# Nanobody substitutions against SirA

The target was the SirA protein from Pasteurellaceae.

Target sequence: MQYRLDLTGYICPLPLLMARQVLDKLEKGAILTLFLNHTSAVTDFVSLCEQQGYQLISTENSADKFILTIKK

Starting nanobody, numbered sequentially along the chain: QVQLQESGGGLVQAGGSLRLSCAASGTLNSLSIMGWYRQAPGKEREFVAAIDWDGRTVYADSVKGRFTISRDNAKNTVYLQMNSLKPEDTAVYYCAVFEPSIELYRVPPYWGQGTQVTVSS

The two are predicted to dock like this:
């Protein structure tokens, strides 16, 4: 199952709380792709994945956003 | 449609306290996040605090230890207890509600009209 969550309209630290809330409700093994603006700290999401046992599959940096892929 | 009504703003001396409230009309789901933003004159709107349905919170660094957010799910109301207020906290405070969708469709937040907080030195 693949899901996408566009958080580019929000500034740090709100995207982290939103990602946590959505990931809590997803099934195990779900793939979530997050779209973040440049105000977000990717390291906060690395820490979230470490704390919760999620797998951070990839990070991509484009001109106006960060794209993170997380497996629950 | 969600309508938001803020209250509790006002004028207070530095070091004082205020408690903001924001009541949402309608029913909020268990993915909802309620929060507060503020905008000072000449500045962009900035994040203050947010709380999810389960009571987990995040705060802007500038308010940690001084502000406390809470919510009452039965009343669809979020509160912001603001202690040790500083002149730098002077702003219009906006309530916001976010209901993210698992199927990814980005849902715009609902915003209140704002309540003025003025902290005099």
């Amino acid at each position: 199952m693949q899901y996408r969550l566009d958080l580019t309209g929000y500034i740090c630290p709100l995207p982290l709380l939103m990602a946590r809330q959505v990931l809590d409700k997803l099934e195990k093994g779900a793939i979530l792709t997050l779209f973040l603006n440049h105000t977000s700290a990717v390291t906060d999401f690395v820490s979230l994945c470490e704390q919760q046992g999620y797998q951070l599959i990839s990070t991509e940096n484009s001109a106006d956003k960060f794209i993170l892929t997380i497996k629950k | 449609q969600v309508q938001l009504q803020e209250s509790g703003g006002g004028l207070v001396q530095a070091g004082g306290s205020l408690r903001l409230s924001c009541a949402a009309s309608g029913t909020l789901n268990s993915l909802s996040i309620m929060g507060w933003y503020r905008q000072a004159p000449g500045k962009e709107r900035e994040f203050v605090a947010a709380i999810d349905w389960d009571g987990r919170t995040v705060y802007a660094d500038s308010v940690k230890g001084r502000f406390t957010i809470s919510r009452d799910n039965a009343k669809n109301t979020v509160y912001l207890q603001m202690n040790s207020l500083k002149p730098e906290d002077t702003a219009v405070y906006y309530c916001a509600v976010f209901e993210p969708s698992i199927e990814l469709y980005r849902v715009p937040p609902y915003w209140g009209q704002g309540t003025q907080v003025t902290v005099s030195s």

All structures and outcomes here were predicted by computer, and none was measured.

1. The first design made the substitution Ile102→Val in the binder's CDR3. The starting nanobody was the template, meaning the best design so far, and its placement was too uncertain to assign contacts. Predicted binding was about unchanged. Val102 lay against target Tyr3 and Leu26, but the template stayed.

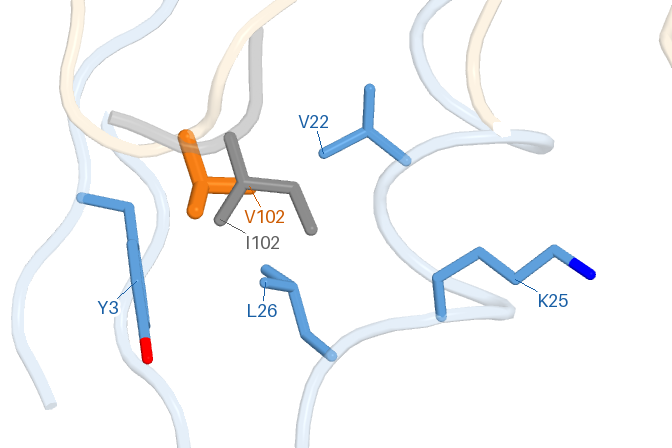
Ile102→Val near target Tyr3, Val22, Lys25 and Leu26, with the old side chain in gray, the new one in orange and target residues in blue. Dashes in these pictures mark polar contacts in a single prediction; some don't hold up in repeat predictions, and the text doesn't count them.

2. Next came Leu31→Val in CDR1 together with Leu104→Ile in CDR3, neither with known contacts. The pair was predicted to be neutral. Exchanging these aliphatic side chains left the binder's placement unresolved.

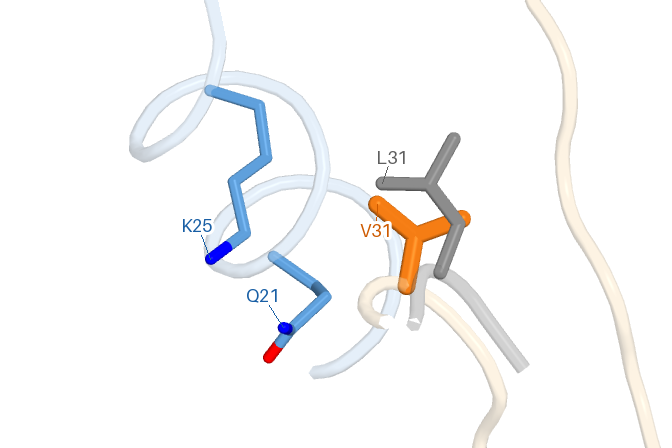
Leu31→Val near target Gln21 and Lys25.

3. Arg56→Thr removed a positive charge from CDR2, again with no established partner. This design performed much like the template in silico. It still lacked a reliable pose, so it said little about the arginine's role.

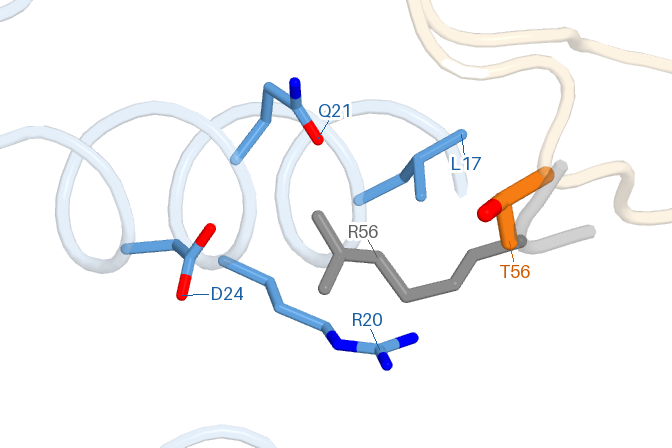
Arg56→Thr near target Leu17, Arg20, Gln21 and Asp24.

4. Ser30→Asn and Leu31→Trp changed two CDR1 neighbors whose contacts were undefined. Together they were predicted to stabilize the complex, and this design became the template. Trp31 packed against target Val22 and Lys25, while Asn30 grazed Gln21 and Lys25. A broad indole can cover both a valine and the hydrocarbon stem of a lysine, which may have anchored the loop on this helix, although the two substitutions could not be separated here.

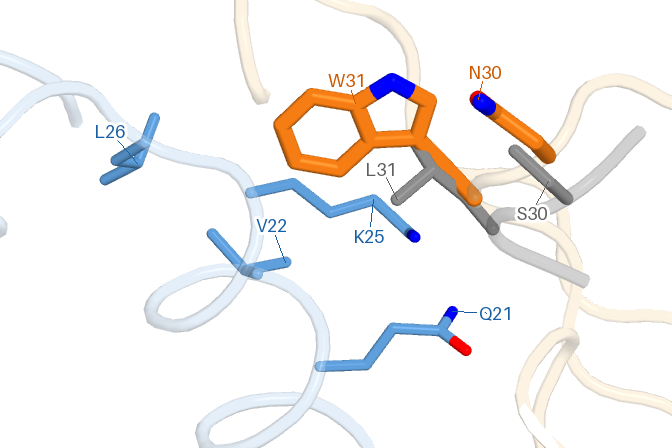
Leu31→Trp and Ser30→Asn near target Gln21, Val22, Lys25 and Leu26.

5. Phe98→Trp enlarged a CDR3 ring that rested on target Tyr10, Leu14 and Met18. The substitution was predicted to be harmless, but was not kept. Trp98 retained Met18 and exchanged its other partners for Leu5 and Leu7, while the binder's framework Phe47 reached target Leu14. One set of hydrophobic contacts apparently served as well as the other.

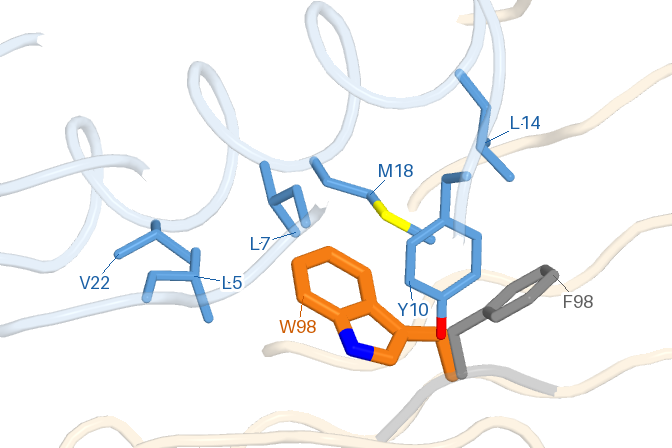
Phe98→Trp among target Leu5, Leu7, Tyr10, Leu14, Met18 and Val22.

6. Asn30→Ser and Trp31→Ile replaced the CDR1 pair, in which the asparagine brushed target Gln21 and Lys25 and the tryptophan covered Val22 and Lys25. The design underperformed in silico. The binder's placement became uncertain again, suggesting that at least one of the old residues had held it in position.

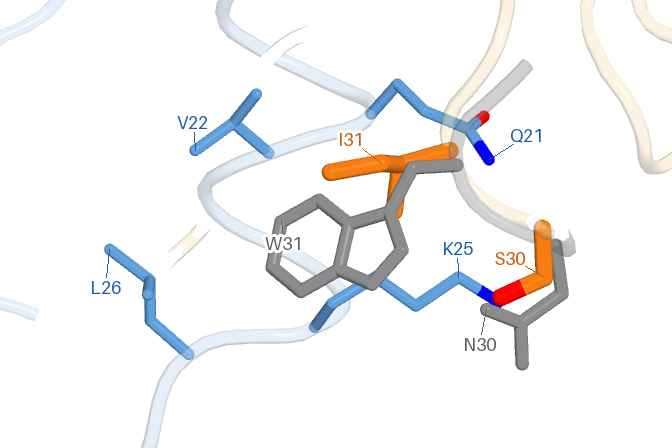
Trp31→Ile and Asn30→Ser near target Gln21, Val22, Lys25 and Leu26.

7. Pro109→Asp altered a CDR3 residue that only skimmed target Tyr10. Predicted binding was greatly improved, and this became the template. Asp109 formed a hydrogen bond with Tyr10, while binder Val107 gained packing on target Met18 and binder Phe47 on target Leu14. A carboxylate can accept a hydrogen bond from a tyrosine hydroxyl, as proline's ring cannot, and removing that ring may also have let the loop settle.

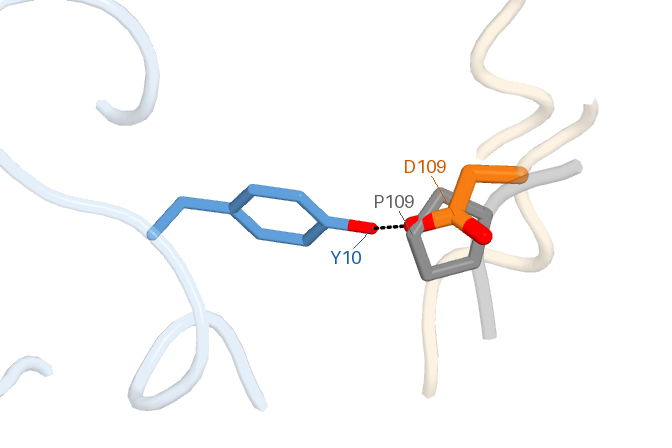
Pro109→Asp beside target Tyr10.

8. Tyr59→Asp replaced a CDR2 ring in slight contact with target Pro13. The design was roughly equal by the score, so the template stayed. Asp59 found no lasting partner, and binder Phe47 left target Leu14. Neither lost contact seemed essential.

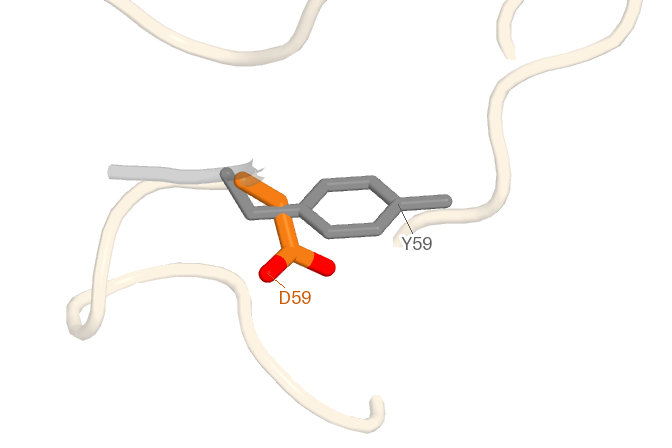
Tyr59→Asp, with no target residue close enough to be drawn.

9. Arg106→Gly removed a CDR3 side chain at a position lightly touching target Leu5 and Asp6. This was predicted to be harmful. Gly106 kept the same faint contacts, so they did not explain the result. Glycine may have made the loop too flexible.

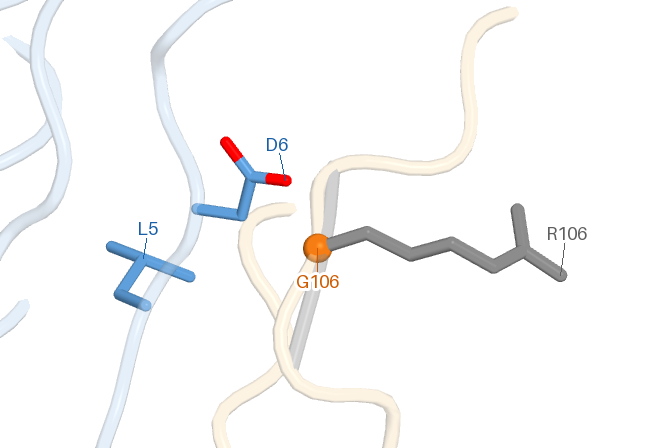
Arg106→Gly near target Leu5 and Asp6.

10. Trp31→Lys put a positive charge where the CDR1 indole had covered target Val22 and Lys25. It was predicted to destabilize the complex severely. The binder shifted, and Lys31 made a salt bridge with target Asp24 and a backbone hydrogen bond to Gln21. Binder Ile33, Trp53 and Phe98 also reached Gln21, but binder Asp52 left it, and binder Asp54 moved away from target Asp24 and lost its salt bridge with Lys25. The new contacts apparently could not replace the indole's packing and the original arrangement.

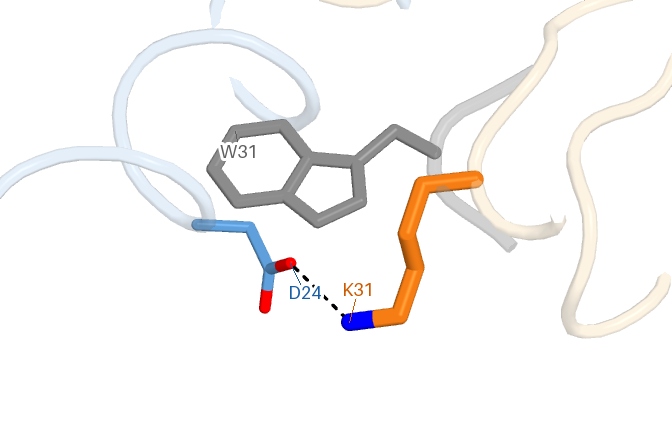
Trp31→Lys near target Asp24, with the old binder laid onto the new pose.

11. Tyr105→Lys changed a CDR3 residue that packed on target Arg4 and shared a backbone-to-backbone hydrogen bond with Asp6. The design was far inferior by the score. The backbone bond survived, but the packing disappeared and Lys105 sat close to Arg4. Repulsion between the two positive charges was a likely cause.

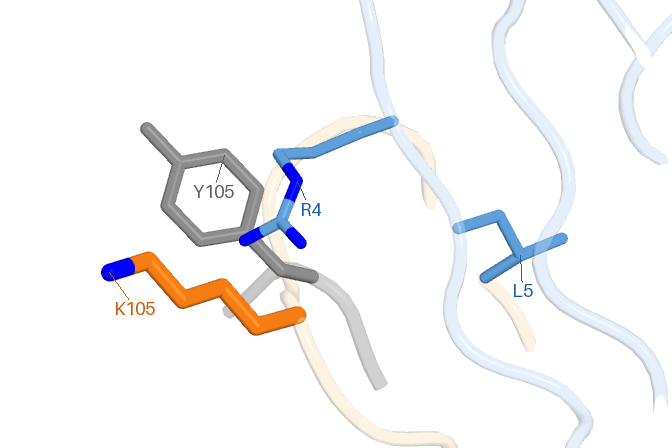
Tyr105→Lys near target Arg4 and Leu5.

12. Asn30→Ser and Trp31→Leu restored the starting CDR1, now with Asp109 present, replacing the residues beside target Gln21, Val22 and Lys25. Predicted binding was sharply reduced. Ser30 made a backbone hydrogen bond to Gln21 and Leu31 packed on Gln21 and Lys25, but Val22 was uncovered and binder Phe47 left target Leu14. Leucine was perhaps too small to stand in for the indole, though the serine could have contributed.

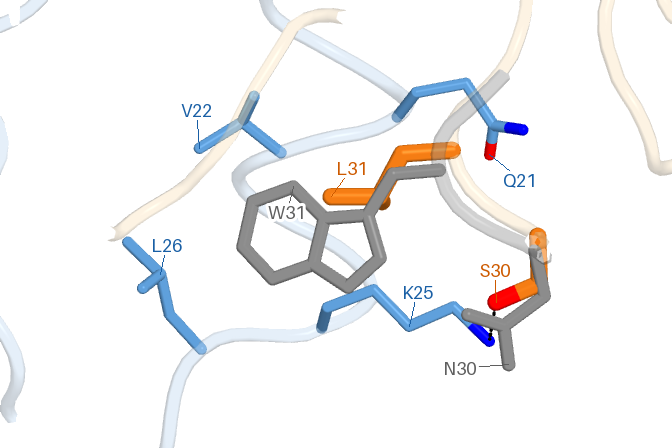
Trp31→Leu and Asn30→Ser near target Gln21, Val22, Lys25 and Leu26.

13. Phe98→Ser exchanged the CDR3 ring on target Tyr10, Leu14 and Met18 for a small polar group. This design underperformed badly in silico. Ser98 only grazed Tyr10 and Met18, although binder Asp109 gained packing on Tyr10. Since tryptophan had been tolerated, this hydrophobic patch probably needed a bulky side chain to fill it.

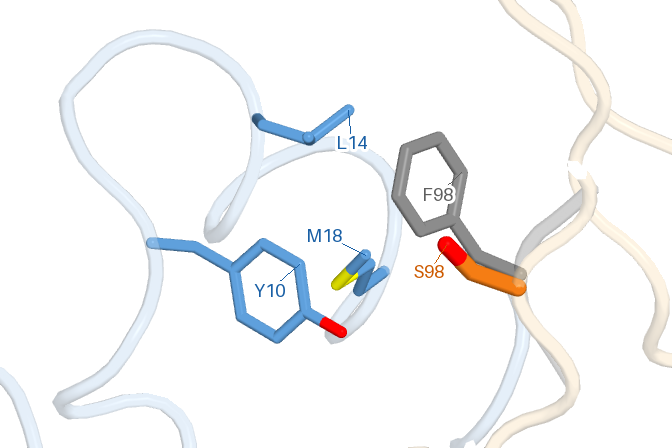
Phe98→Ser near target Tyr10, Leu14 and Met18.

14. Asp52→Met replaced a short CDR2 acid lying against target Leu17 and Gln21. It was predicted to be very harmful. Met52 kept both partners, and binder Trp31, Tyr37 and Ile102 gained contacts with target Gln21, Leu14 and Leu26, respectively. However, binder Phe47 left target Leu14, and the salt bridge from binder Asp54 to target Lys25 broke. The longer, uncharged side chain may have disturbed the shape of CDR2.

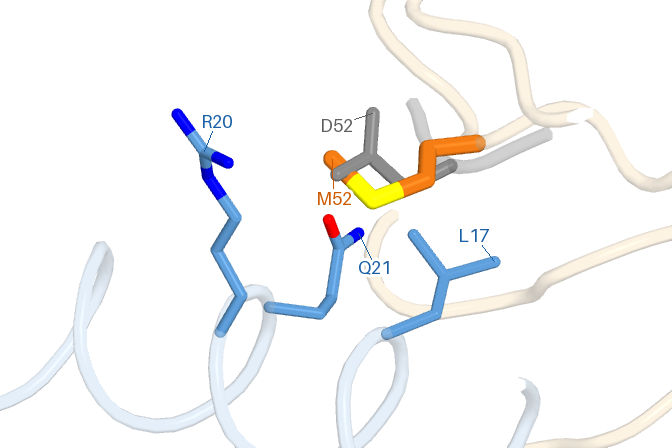
Asp52→Met near target Leu17, Arg20 and Gln21.

15. Ser101→Glu lengthened and charged a CDR3 residue that brushed target Leu5. The substitution was predicted to destabilize the complex. Glu101 had no consistent partner, binder Ile102 took up contact with Leu5, and binder Phe47 left target Leu14. These small changes offered no clear explanation, though an unpaired charge near a hydrophobic surface could have been costly.

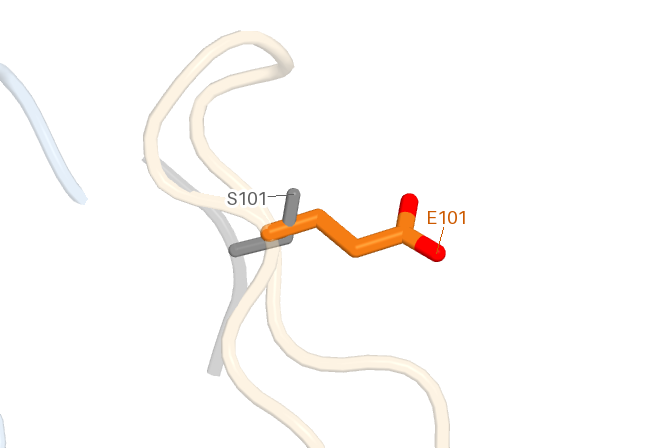
Ser101→Glu, with no target residue close enough to be drawn.

16. Asp52→Trp placed an indole in CDR2 where the aspartate met target Leu17 and Gln21. By the score, this design was far inferior, and it no longer had a dependable pose. Together with the methionine result, this suggested that the position had little room or relied on its carboxylate.

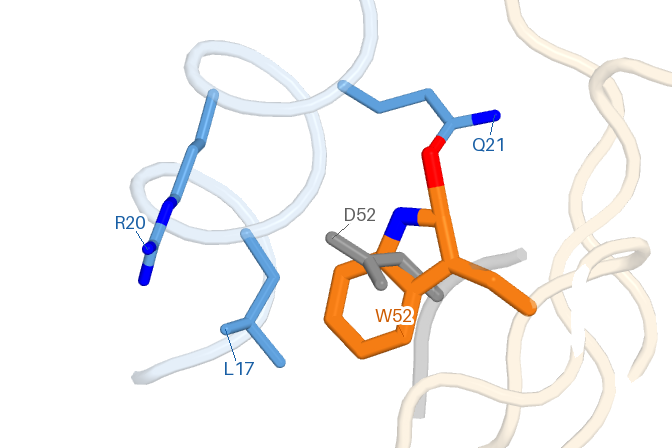
Asp52→Trp near target Leu17, Arg20 and Gln21.

17. Tyr105→Glu returned to the CDR3 residue that lay on target Arg4 and bonded to the backbone of Asp6. The design outperformed the template in silico and replaced it. Glu105 preserved both interactions and added a salt bridge with Arg4. Lysine had moved the prediction the opposite way, so charge complementarity was the likely reason.

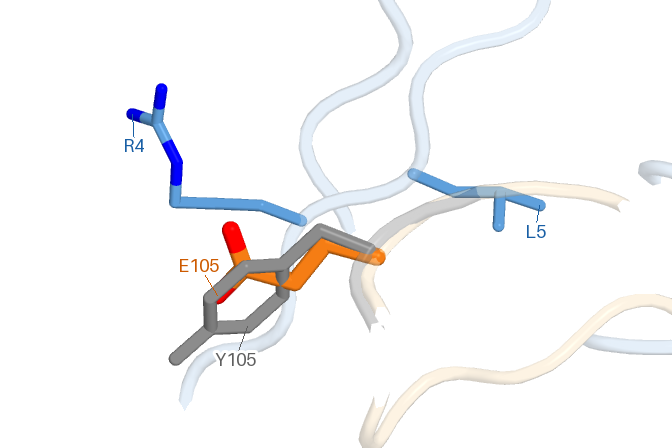
Tyr105→Glu near target Arg4 and Leu5.

18. Trp31→Ile, this time with Asn30 retained, replaced the CDR1 indole on target Val22 and Lys25. Predicted binding was greatly reduced. Ile31 packed on Gln21 and Lys25 and made a backbone hydrogen bond to Gln21, but missed Val22. This showed that the tryptophan mattered in its own right, probably because it spanned Val22 and Lys25 as none of the smaller replacements did.

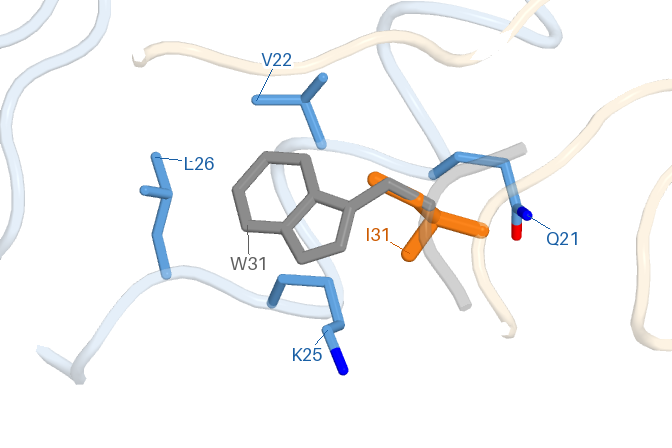
Trp31→Ile near target Gln21, Val22, Lys25 and Leu26.

19. Ile102→Val was tried again, now with the CDR3 isoleucine resting on target Tyr3 and Leu26. It was predicted to be harmless, and the template stayed. Val102 kept both contacts, so the extra carbon seemed dispensable.

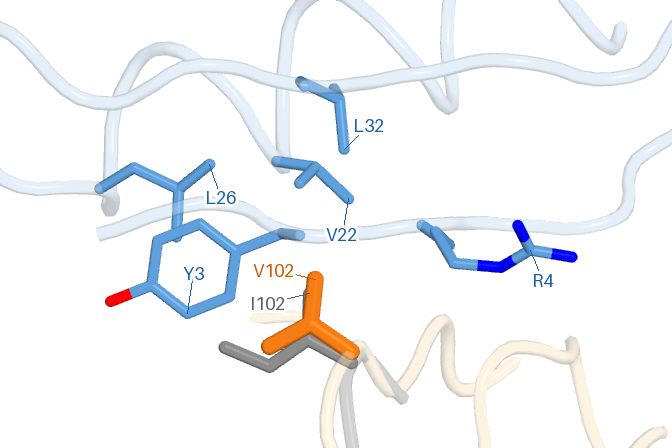
Ile102→Val among target Tyr3, Arg4, Val22, Leu26 and Leu32.

The best overall was design 17, carrying Ser30→Asn, Leu31→Trp, Tyr105→Glu and Pro109→Asp. It far outperformed the starting nanobody in silico and had a confidently modelled interface.

Final sequence: QVQLQESGGGLVQAGGSLRLSCAASGTLNNWSIMGWYRQAPGKEREFVAAIDWDGRTVYADSVKGRFTISRDNAKNTVYLQMNSLKPEDTAVYYCAVFEPSIELERVPDYWGQGTQVTVSS

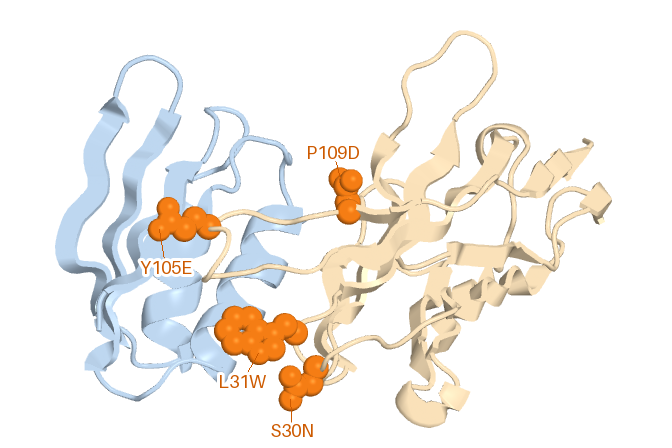
The whole final complex, with the target in pale blue, the binder in pale orange and the side chains that differ from the start as orange spheres.

The predictions favored large hydrophobic side chains against the target's helix: tryptophan at binder position 31 over Val22 and Lys25, and phenylalanine or tryptophan at 98 over Met18. Either isoleucine or valine served at 102, against target Tyr3 and Leu26. Binder Ile33, Phe47, Val58, Pro100 and Val107 added packing in the final model but were never varied, and Asn30 was never tested alone.

Around this packing, the predictions favored well-placed acids: binder Glu105 opposite target Arg4, Asp109 hydrogen bonding to target Tyr10, and the short Asp52 against target Leu17 and Gln21. The final model also paired binder Asp54 with target Lys25 and binder Arg56 with target Asp24, although each sat near a like charge too.

The predictions disfavored lysine at binder position 105, smaller residues at 31, serine at 98, bulky hydrophobic residues at 52, glutamate at 101 and glycine at 106. A new salt bridge was predicted to help where it preserved the existing fit, and to fall well short where it displaced the packing that held the binder in place.